The target is a bacterial protein containing a DUF448 domain. Its site combines a helical face, nearby strand and loop residues, and the C-terminal tail. The binder is an antibody Fv. Every statement about binding here rests on a prediction, with structures and outcomes alike computed rather than measured.

Target sequence: MANLKKILRTCIFCKGKFEQKELLRLKCKDKKLSLYDNLGRSFYVCEACILKFQTMNEKDYKKYEKPLCKECKNKDEYVIQLKEILTDVRYSKSL

Starting design: VH: QVQLVQSGAEVKKPGASVKVSCKAFGYTFTSHAIHWVRQAPGQGLEWVGWIEPHFGLINYAQKFQGRVTMTRDTSISTAYMELSRLRSDDTAVYYCARTVWLDPILLIWGQGTMVTVSS VL: DIQMTQSPSSVSASVGDRVTIACRASESISKFLNWYQQRPGKAPQLLIYAASNLLSGVPSRFSGSGSGTDFTLTINSLQPEDFATYYCQQSLNVTFTFGGGTKLEIK

Modelled complex:
């Protein structure tokens, strides 16, 4: 078998493995969720989990809040912060 | 090269079902949602729904609830749309299309599948 | 679902003309609106995303503008290949809604 040079990363929500280019890369900066800025530790979320997040009922928010709180080592309204980031991400790549 | 290739034209009688396939090439099938859009002859575009193939998550337009089923087979990178209880006004070209990563826009389109419903 | 209304439904124009096509959403969609071109017998093709961003390779004679509920597509100095049908599509949420289309015909 050829050795594929695909670097896989784990989605924090579903634990699925994806190519890094297919993942949203985030960090926690000053206890706030932000896009990765090439400094320090980062974590990843796949498109499938983002789409599920965008279609979920409010009763399911804890499912997404807890992993974010764990990554930031803090309690905050990270679901709201993620929603804001997802609006920004729509314009991060030129088509 | 990223490409979506659809199954061939279908002719059906009213009351039957049709299942259209959409095979993906040139990208990781499970990384992107597939949308289905139809266009009746001389008419505009009508969104039918989407499937997210990693989880099999679906979202249907209200008009098609109860008549449409979207599935996928990840082993062959193929999405399916099945429409049941066909009637003459379901006659249309059915397109599959893929979103851009993280953007809800349709960049890559299949060639379309003509479905004709006639008695 | 968010309803998208396009006007006009058709327009006749000559090569070299300037054409403006309007799209209105039933509620605010911020700038989350895309424009597609469809030539006869072909699948639609993306032209503009997020109201005003041209897809790479789309000629600069195309431009988009608007925010909230009112959006326009403008084509400066029409070319023969621009005679097609144009659709707007809201991209605010996970349900998709297309406008009714605007057919651009040669005069």
């Amino acid at each position: 078998m050829a050795n594929l040079k695909k670097i896989l990363r784990t989605c924090i929500f579903c634990k699925g493995k994806f190519e890094q280019k297919e993942l949203l890369r985030l960090k926690c900066k000053d206890k706030k969720l932000s896009l990765y800025d090439n400094l320090g530790r980062s974590f990843y979320v796949c498109e499938a989990c983002i789409l599920k997040f965008q279609t979920m009922n409010e009763k399911d928010y804890k499912k997404y809040e807890k992993p974010l709180c764990k990554e930031c080592k803090n309690k905050d309204e990270y679901v709201i912060q993620l929603k804001e980031i997802l609006t920004d991400v729509r314009y991060s790549k030129s088509l | 090269q990223v490409q979506l290739v659809q199954s061939g034209a279908e002719v059906k009688k009213p009351g039957a079902s049709v299942k259209v396939s959409c095979k993906a090439f040139g990208y990781t099938f499970t990384s992107h949602a597939i949308h289905w859009v139809r266009q009746a002859p001389g008419q505009g575009l009508e969104w039918v729904g989407w499937i997210e193939p990693h989880f099999g998550l679906i979202n249907y337009a209200q008009k098609f609830q109860g008549r449409v089923t979207m599935t996928r087979d990840t082993s062959i990178s193929t999405a399916y749309m099945e429409l049941s209880r066909l009637r003459s006004d379901d006659t249309a070209v059915y397109y599959c299309a893929r979103t851009v990563w993280l953007d809800p826009i349709l960049l890559i389109w299949g060639q379309g599948t003509m479905v004709t419903v006639s008695s | 679902d968010i309803q998208m209304t396009q006007s006009p439904s058709s327009v006749s124009a000559s090569v070299g003309d300037r054409v403006t096509i309007a799209c209105r959403a039933s509620e605010s969609i911020s700038k989350f609106l895309n424009w597609y071109q469809q030539r006869p017998g072909k699948a639609p093709q993306l032209l503009i995303y997020a109201a005003s961003n041209l897809l790479s390779g789309v000629p600069s004679r195309f431009s988009g503008s608007g925010s909230g509920t009112d959006f326009t597509l403008t084509i400066n100095s029409l070319q023969p290949e621009d005679f097609a049908t144009y659709y707007c599509q809201q991209s605010l949420n996970v349900t998709f809604t297309f406008g009714g289309g605007t057919k651009l015909e040669i005069k």

Binder residues carry H: or L: for the heavy or light chain, and target residues have no prefix. Numbering is sequential along each chain. Each variant is compared with the reference, the best design so far, beginning with the starting design.

## Variant 1: H:S31E and H:L57N

Once H:S31E and H:L57N are introduced, the predicted interaction weakens sharply. In the reference, H:S31 in CDR-H1 hydrogen-bonds to E22, and H:L57 in CDR-H2 rests against K52. The variant has no reliable pose. Glutamate may repel E22, and asparagine may suit the hydrocarbon stem of K52 poorly, but the effects cannot be separated.

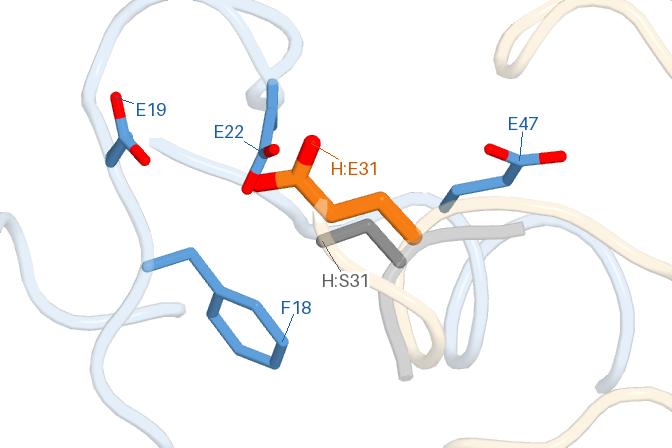
H:S31E is laid onto the reference pose near E19 and E22, with the old side chain gray, the new one orange and target residues blue. These views use one predicted model apiece and draw its polar contacts as dashes; the description keeps to bonds found in a majority of the models.

## Variant 2: H:F55D

According to the structural model, H:F55D greatly decreases binding. The CDR-H2 phenylalanine lies against C14, A48, C49 and K52, whereas the aspartate cannot be placed with confidence. A small, charged group probably covers this largely nonpolar patch poorly and is costly to strip of water.

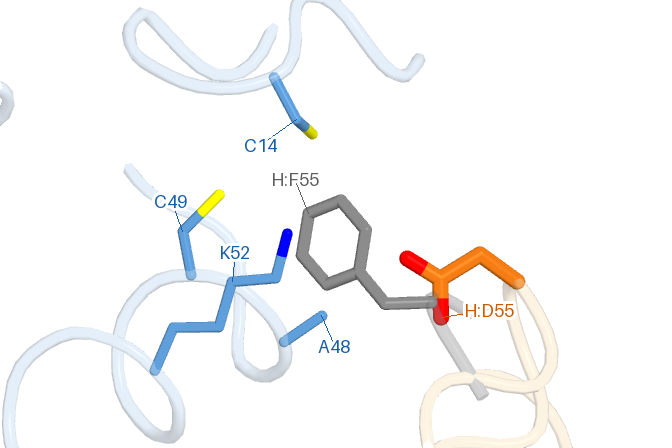
H:F55D is shown with C14, A48, C49 and K52.

## Variant 3: H:H54I and H:W101Y

In predicted binding, H:H54I with H:W101Y makes the binder far inferior to the reference. H:H54 in CDR-H2 contacts F18 and A48. H:W101 in CDR-H3 meets E22, L23, L24 and K93 and hydrogen-bonds to the E22 backbone. Both side chains change shape, but their new contacts are uncertain, so neither edit can be singled out.

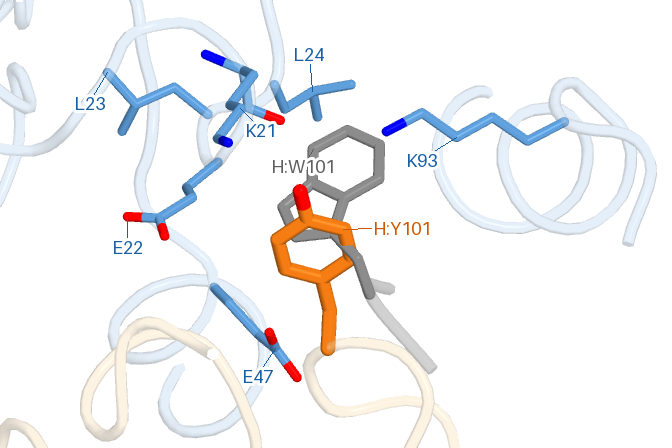
H:W101Y is overlaid on the reference pose beside E22, L23, L24 and K93.

## Variant 4: H:L57V and H:L102N

With H:L57V and H:L102N, the binder is expected to hold the target much more loosely. H:L57 normally touches K52, while H:L102 in CDR-H3 sits against E47 and I50. No dependable pose emerges. Shortening one leucine, making the other polar, or both may cost nonpolar contact.

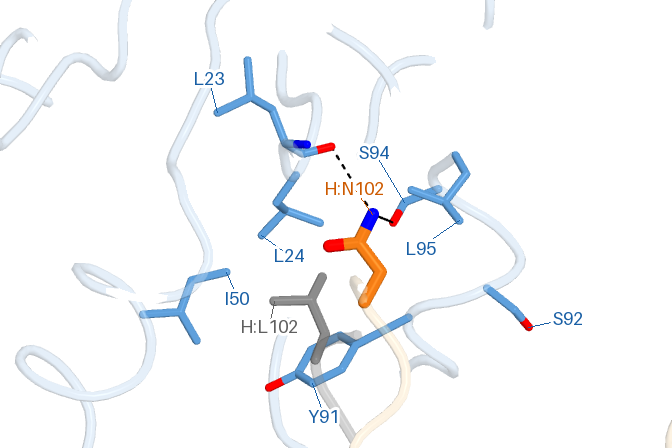
H:L102N is shown with L23, L24, I50 and Y91.

## Variant 5: H:A33L

Swapped into the reference, H:A33L severely impairs modelled binding. This CDR-H1 alanine only grazes E47 and L51, and the leucine's placement is unresolved. Light contact need not mean spare room: a larger side chain may crowd the target helix or neighbouring binder loops.

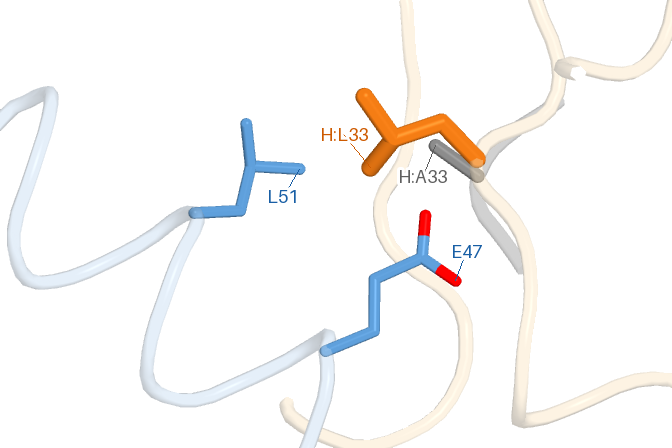
H:A33L is laid onto the reference pose next to E47 and L51.

## Variant 6: H:L57I and L:Y49L

Per the model, H:L57I with L:Y49L probably lowers affinity a great deal. The framework residue L:Y49 lies against the target's terminal L95 and hydrogen-bonds to its backbone. Leucine has neither the ring nor the hydroxyl, while isoleucine at H:57 shifts the branching beside K52. With no trustworthy pose, either edit could be responsible.

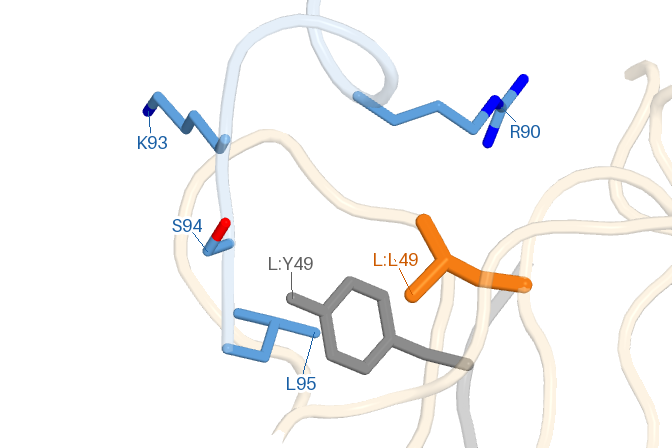
L:Y49L is shown with R90, K93, S94 and L95.

## Variant 7: H:W101G and H:D103G

Once H:W101G and H:D103G are in place, the computed interaction becomes much weaker. The edits remove the tryptophan beside E22, L23, L24 and K93 and the aspartate against R90, and the binding geometry becomes unclear. Two glycines may make CDR-H3 too flexible, but the pair does not show that either side chain is individually needed.

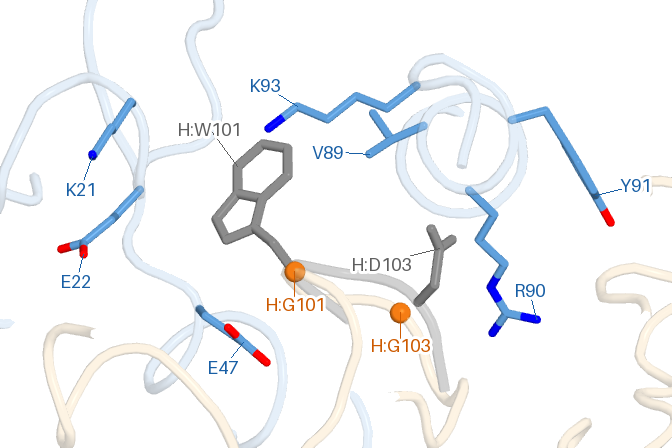
H:W101G and H:D103G are overlaid on the reference pose near E22, R90, Y91 and K93.

## Variant 8: H:E52A and L:S56D

According to the model, H:E52A with L:S56D decreases binding steeply. H:E52 in CDR-H2 leans on A48 and L51, and L:S56 in CDR-L2 shares a backbone-to-backbone hydrogen bond with L95. Neither replacement is reliably positioned. Alanine may lose contact with the helix, or aspartate may be unwelcome near the end of the target chain.

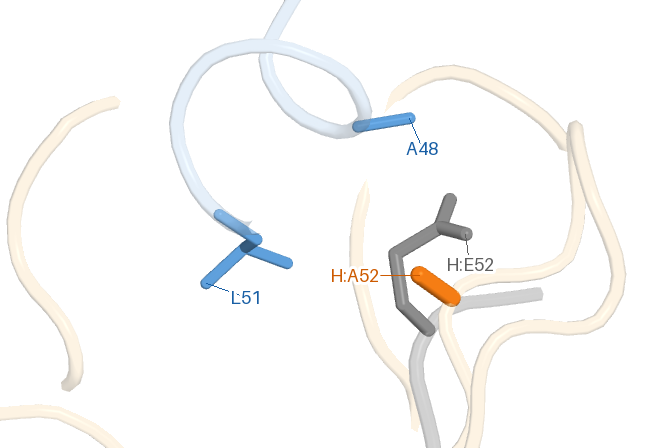
H:E52A is shown with A48 and L51.

## Variant 9: H:H54L

In terms of predicted binding, H:H54L makes the binder inferior to the reference, though by less than the preceding variants. Histidine contacts F18 and A48, while leucine yields no settled pose. Its flat ring or its polarity may matter more here than added hydrophobicity.

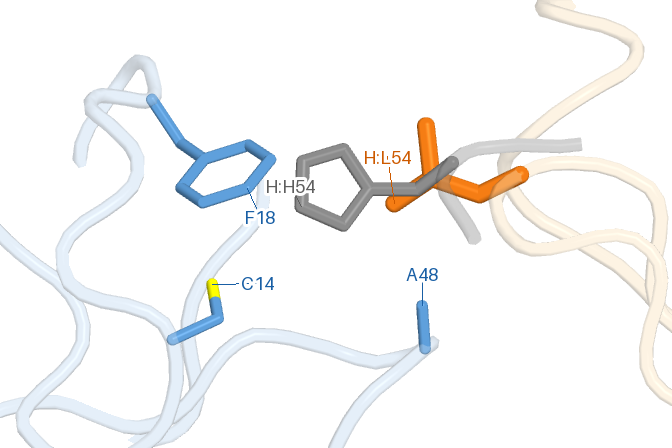
H:H54L is shown with C14, F18 and A48.

## Variant 10: L:L92Y

With L:L92Y, the binder is predicted to hold the target more tightly. This CDR-L3 position hydrogen-bonds to R90 through its backbone both before and after, so the contacts do not explain the gain. The edit is carried forward in the new reference.

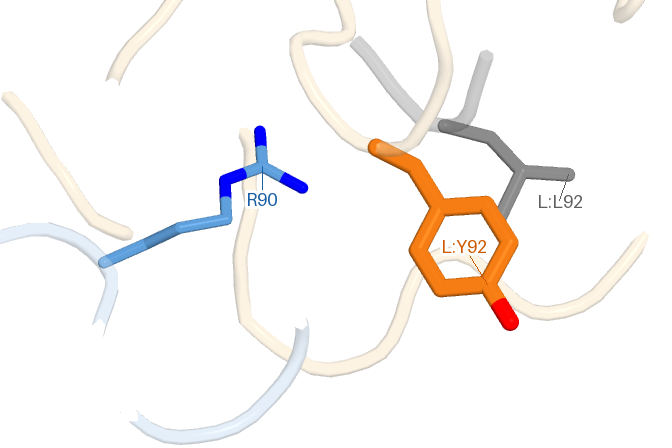
L:L92Y is shown beside R90.

## Variant 11: H:W101N and L:V94S

Swapped into the reference, H:W101N and L:V94S badly impair computed binding. Asparagine offers less surface to E22, L23, L24 and K93, and serine replaces a CDR-L3 valine that touches Q54 and T55. The new arrangement is uncertain. Added polarity at either position could be the cause, and neither edit is kept.

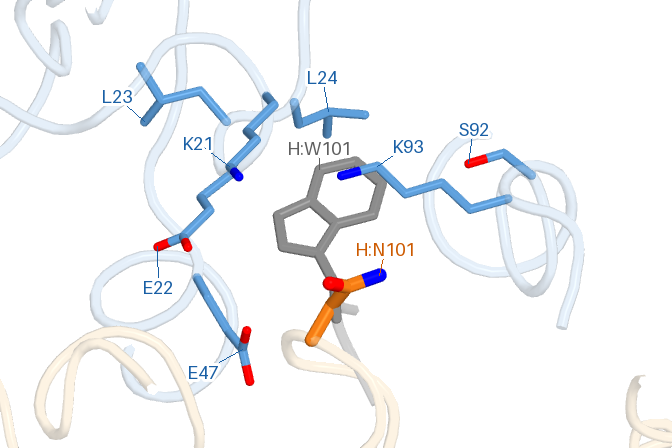
H:W101N is laid onto the reference pose near E22, L23, L24 and K93.

## Variant 12: H:T99R and L:S91A

Per the model, H:T99R with L:S91A probably boosts affinity. In CDR-H3, threonine hardly reaches E47, whereas arginine lies against it and brings a complementary charge. In CDR-L3, alanine preserves the backbone hydrogen bond to R90. New hydrogen bonds also link H:T28 to E19 and the H:A33 backbone to E47. Charge pairing is a plausible explanation, although the arginine is not tested alone. Both edits join the reference.

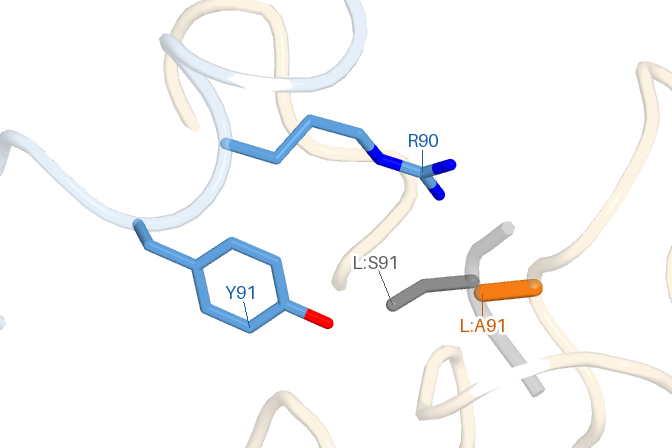
L:S91A is shown with R90 and Y91.

## Variant 13: H:E52K

Once H:E52K is introduced, the modelled interaction weakens drastically. Glutamate sits against A48 and L51, but lysine gives no credible pose. Its length may fit poorly, or its charge may be repelled by the target's K52. The reference keeps H:E52.

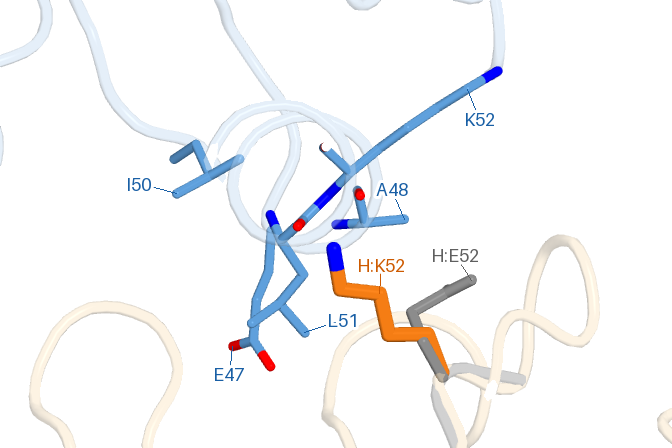
H:E52K is overlaid on the reference pose beside E47, A48, L51 and K52.

## Variant 14: H:W101G

According to the structural model, H:W101G leaves binding about the same. Tryptophan's contacts with E22, L23, L24 and K93 give way to a faint touch on E47. H:V100 loses L95, while H:H32 gains contact with E22, perhaps compensating. The large ring thus appears dispensable in this reference, so the loss in variant 7 may reflect H:D103G, the paired glycines or the earlier background. The edit is not kept.

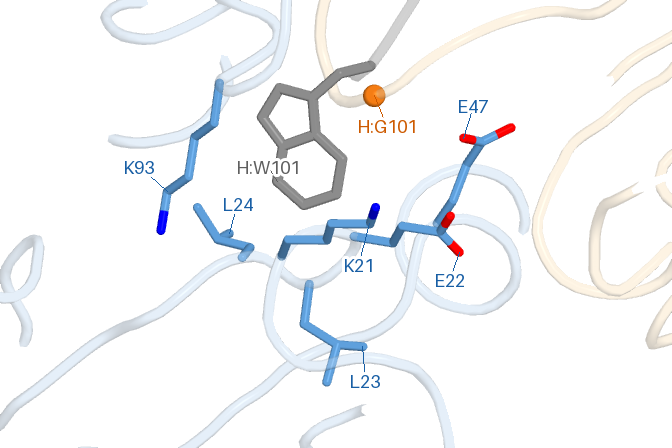
H:W101G is shown with E22, L23, L24, E47 and K93.

## Variant 15: H:F55M and H:W101F

In predicted binding, H:F55M with H:W101F makes the binder superior to the reference. Methionine retains C14 and A48 but gives up C49 and K52. Phenylalanine retains E22, L23 and L24 and trades K93 for E47.

Elsewhere, H:I105 gains contact with L95, and the L:Y92 backbone bond to R90, absent from the current reference, returns. The hydrogen bonds from H:T28 to E19 and H:H32 to E47 disappear, as does a contact between H:L102 and L24. The two nonpolar replacements may let the loops settle better, though their shares are unknown. Both are kept.

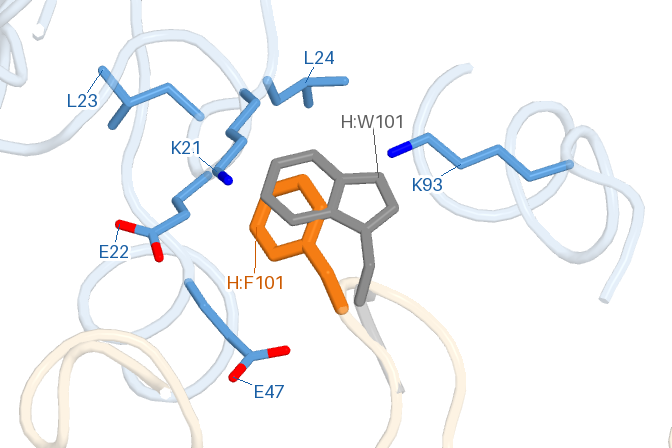
H:W101F is shown with E22, L23, L24, E47 and K93.

## The final design and what the target favors

Variant 15 is the best overall, with far better predicted binding than the start. It carries H:F55M, H:T99R, H:W101F, L:S91A and L:L92Y.

Final design: VH: QVQLVQSGAEVKKPGASVKVSCKAFGYTFTSHAIHWVRQAPGQGLEWVGWIEPHMGLINYAQKFQGRVTMTRDTSISTAYMELSRLRSDDTAVYYCARRVFLDPILLIWGQGTMVTVSS VL: DIQMTQSPSSVSASVGDRVTIACRASESISKFLNWYQQRPGKAPQLLIYAASNLLSGVPSRFSGSGSGTDFTLTINSLQPEDFATYYCQQAYNVTFTFGGGTKLEIK

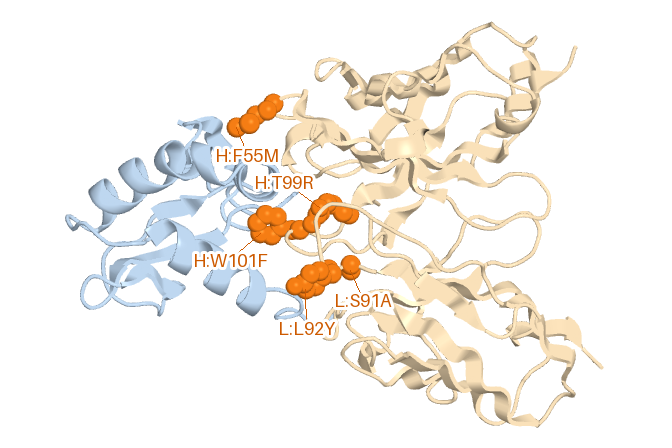
The final complex shows the target in pale blue and the binder in pale orange, with side chains that differ from the start as orange spheres.

Along the helical face, the predictions favor a positive charge at H:99, where arginine forms a salt bridge with E47 in the final model. The backbones of H:A33 and H:L102 hydrogen-bond to the same glutamate. H:W50, H:E52, H:H54, H:L57 and L:V94 cover the helix, together with a nonpolar methionine or phenylalanine at H:55. Near E22, the favored design has a small hydrogen-bonding serine at H:31 and phenylalanine at H:101, although bulk at H:101 is not always needed.

At the tail, L:Y49, L:L55, H:V100 and H:I105 surround L95 with aromatic and aliphatic surface, while H:D103 and L:F32 meet R90 and Y91. L:S56, L:A91 and L:Y92 supply backbone hydrogen bonds, with tyrosine preferred to leucine at L:92.

Single edits argue against aspartate at H:55, lysine at H:52, and leucine at H:33 or H:54. More tentatively, since the evidence comes from pairs, the predictions also disfavor an acid facing E22, polar replacements for H:L102 or L:V94, loss of the L:Y49 ring, and glycines at both H:101 and H:103.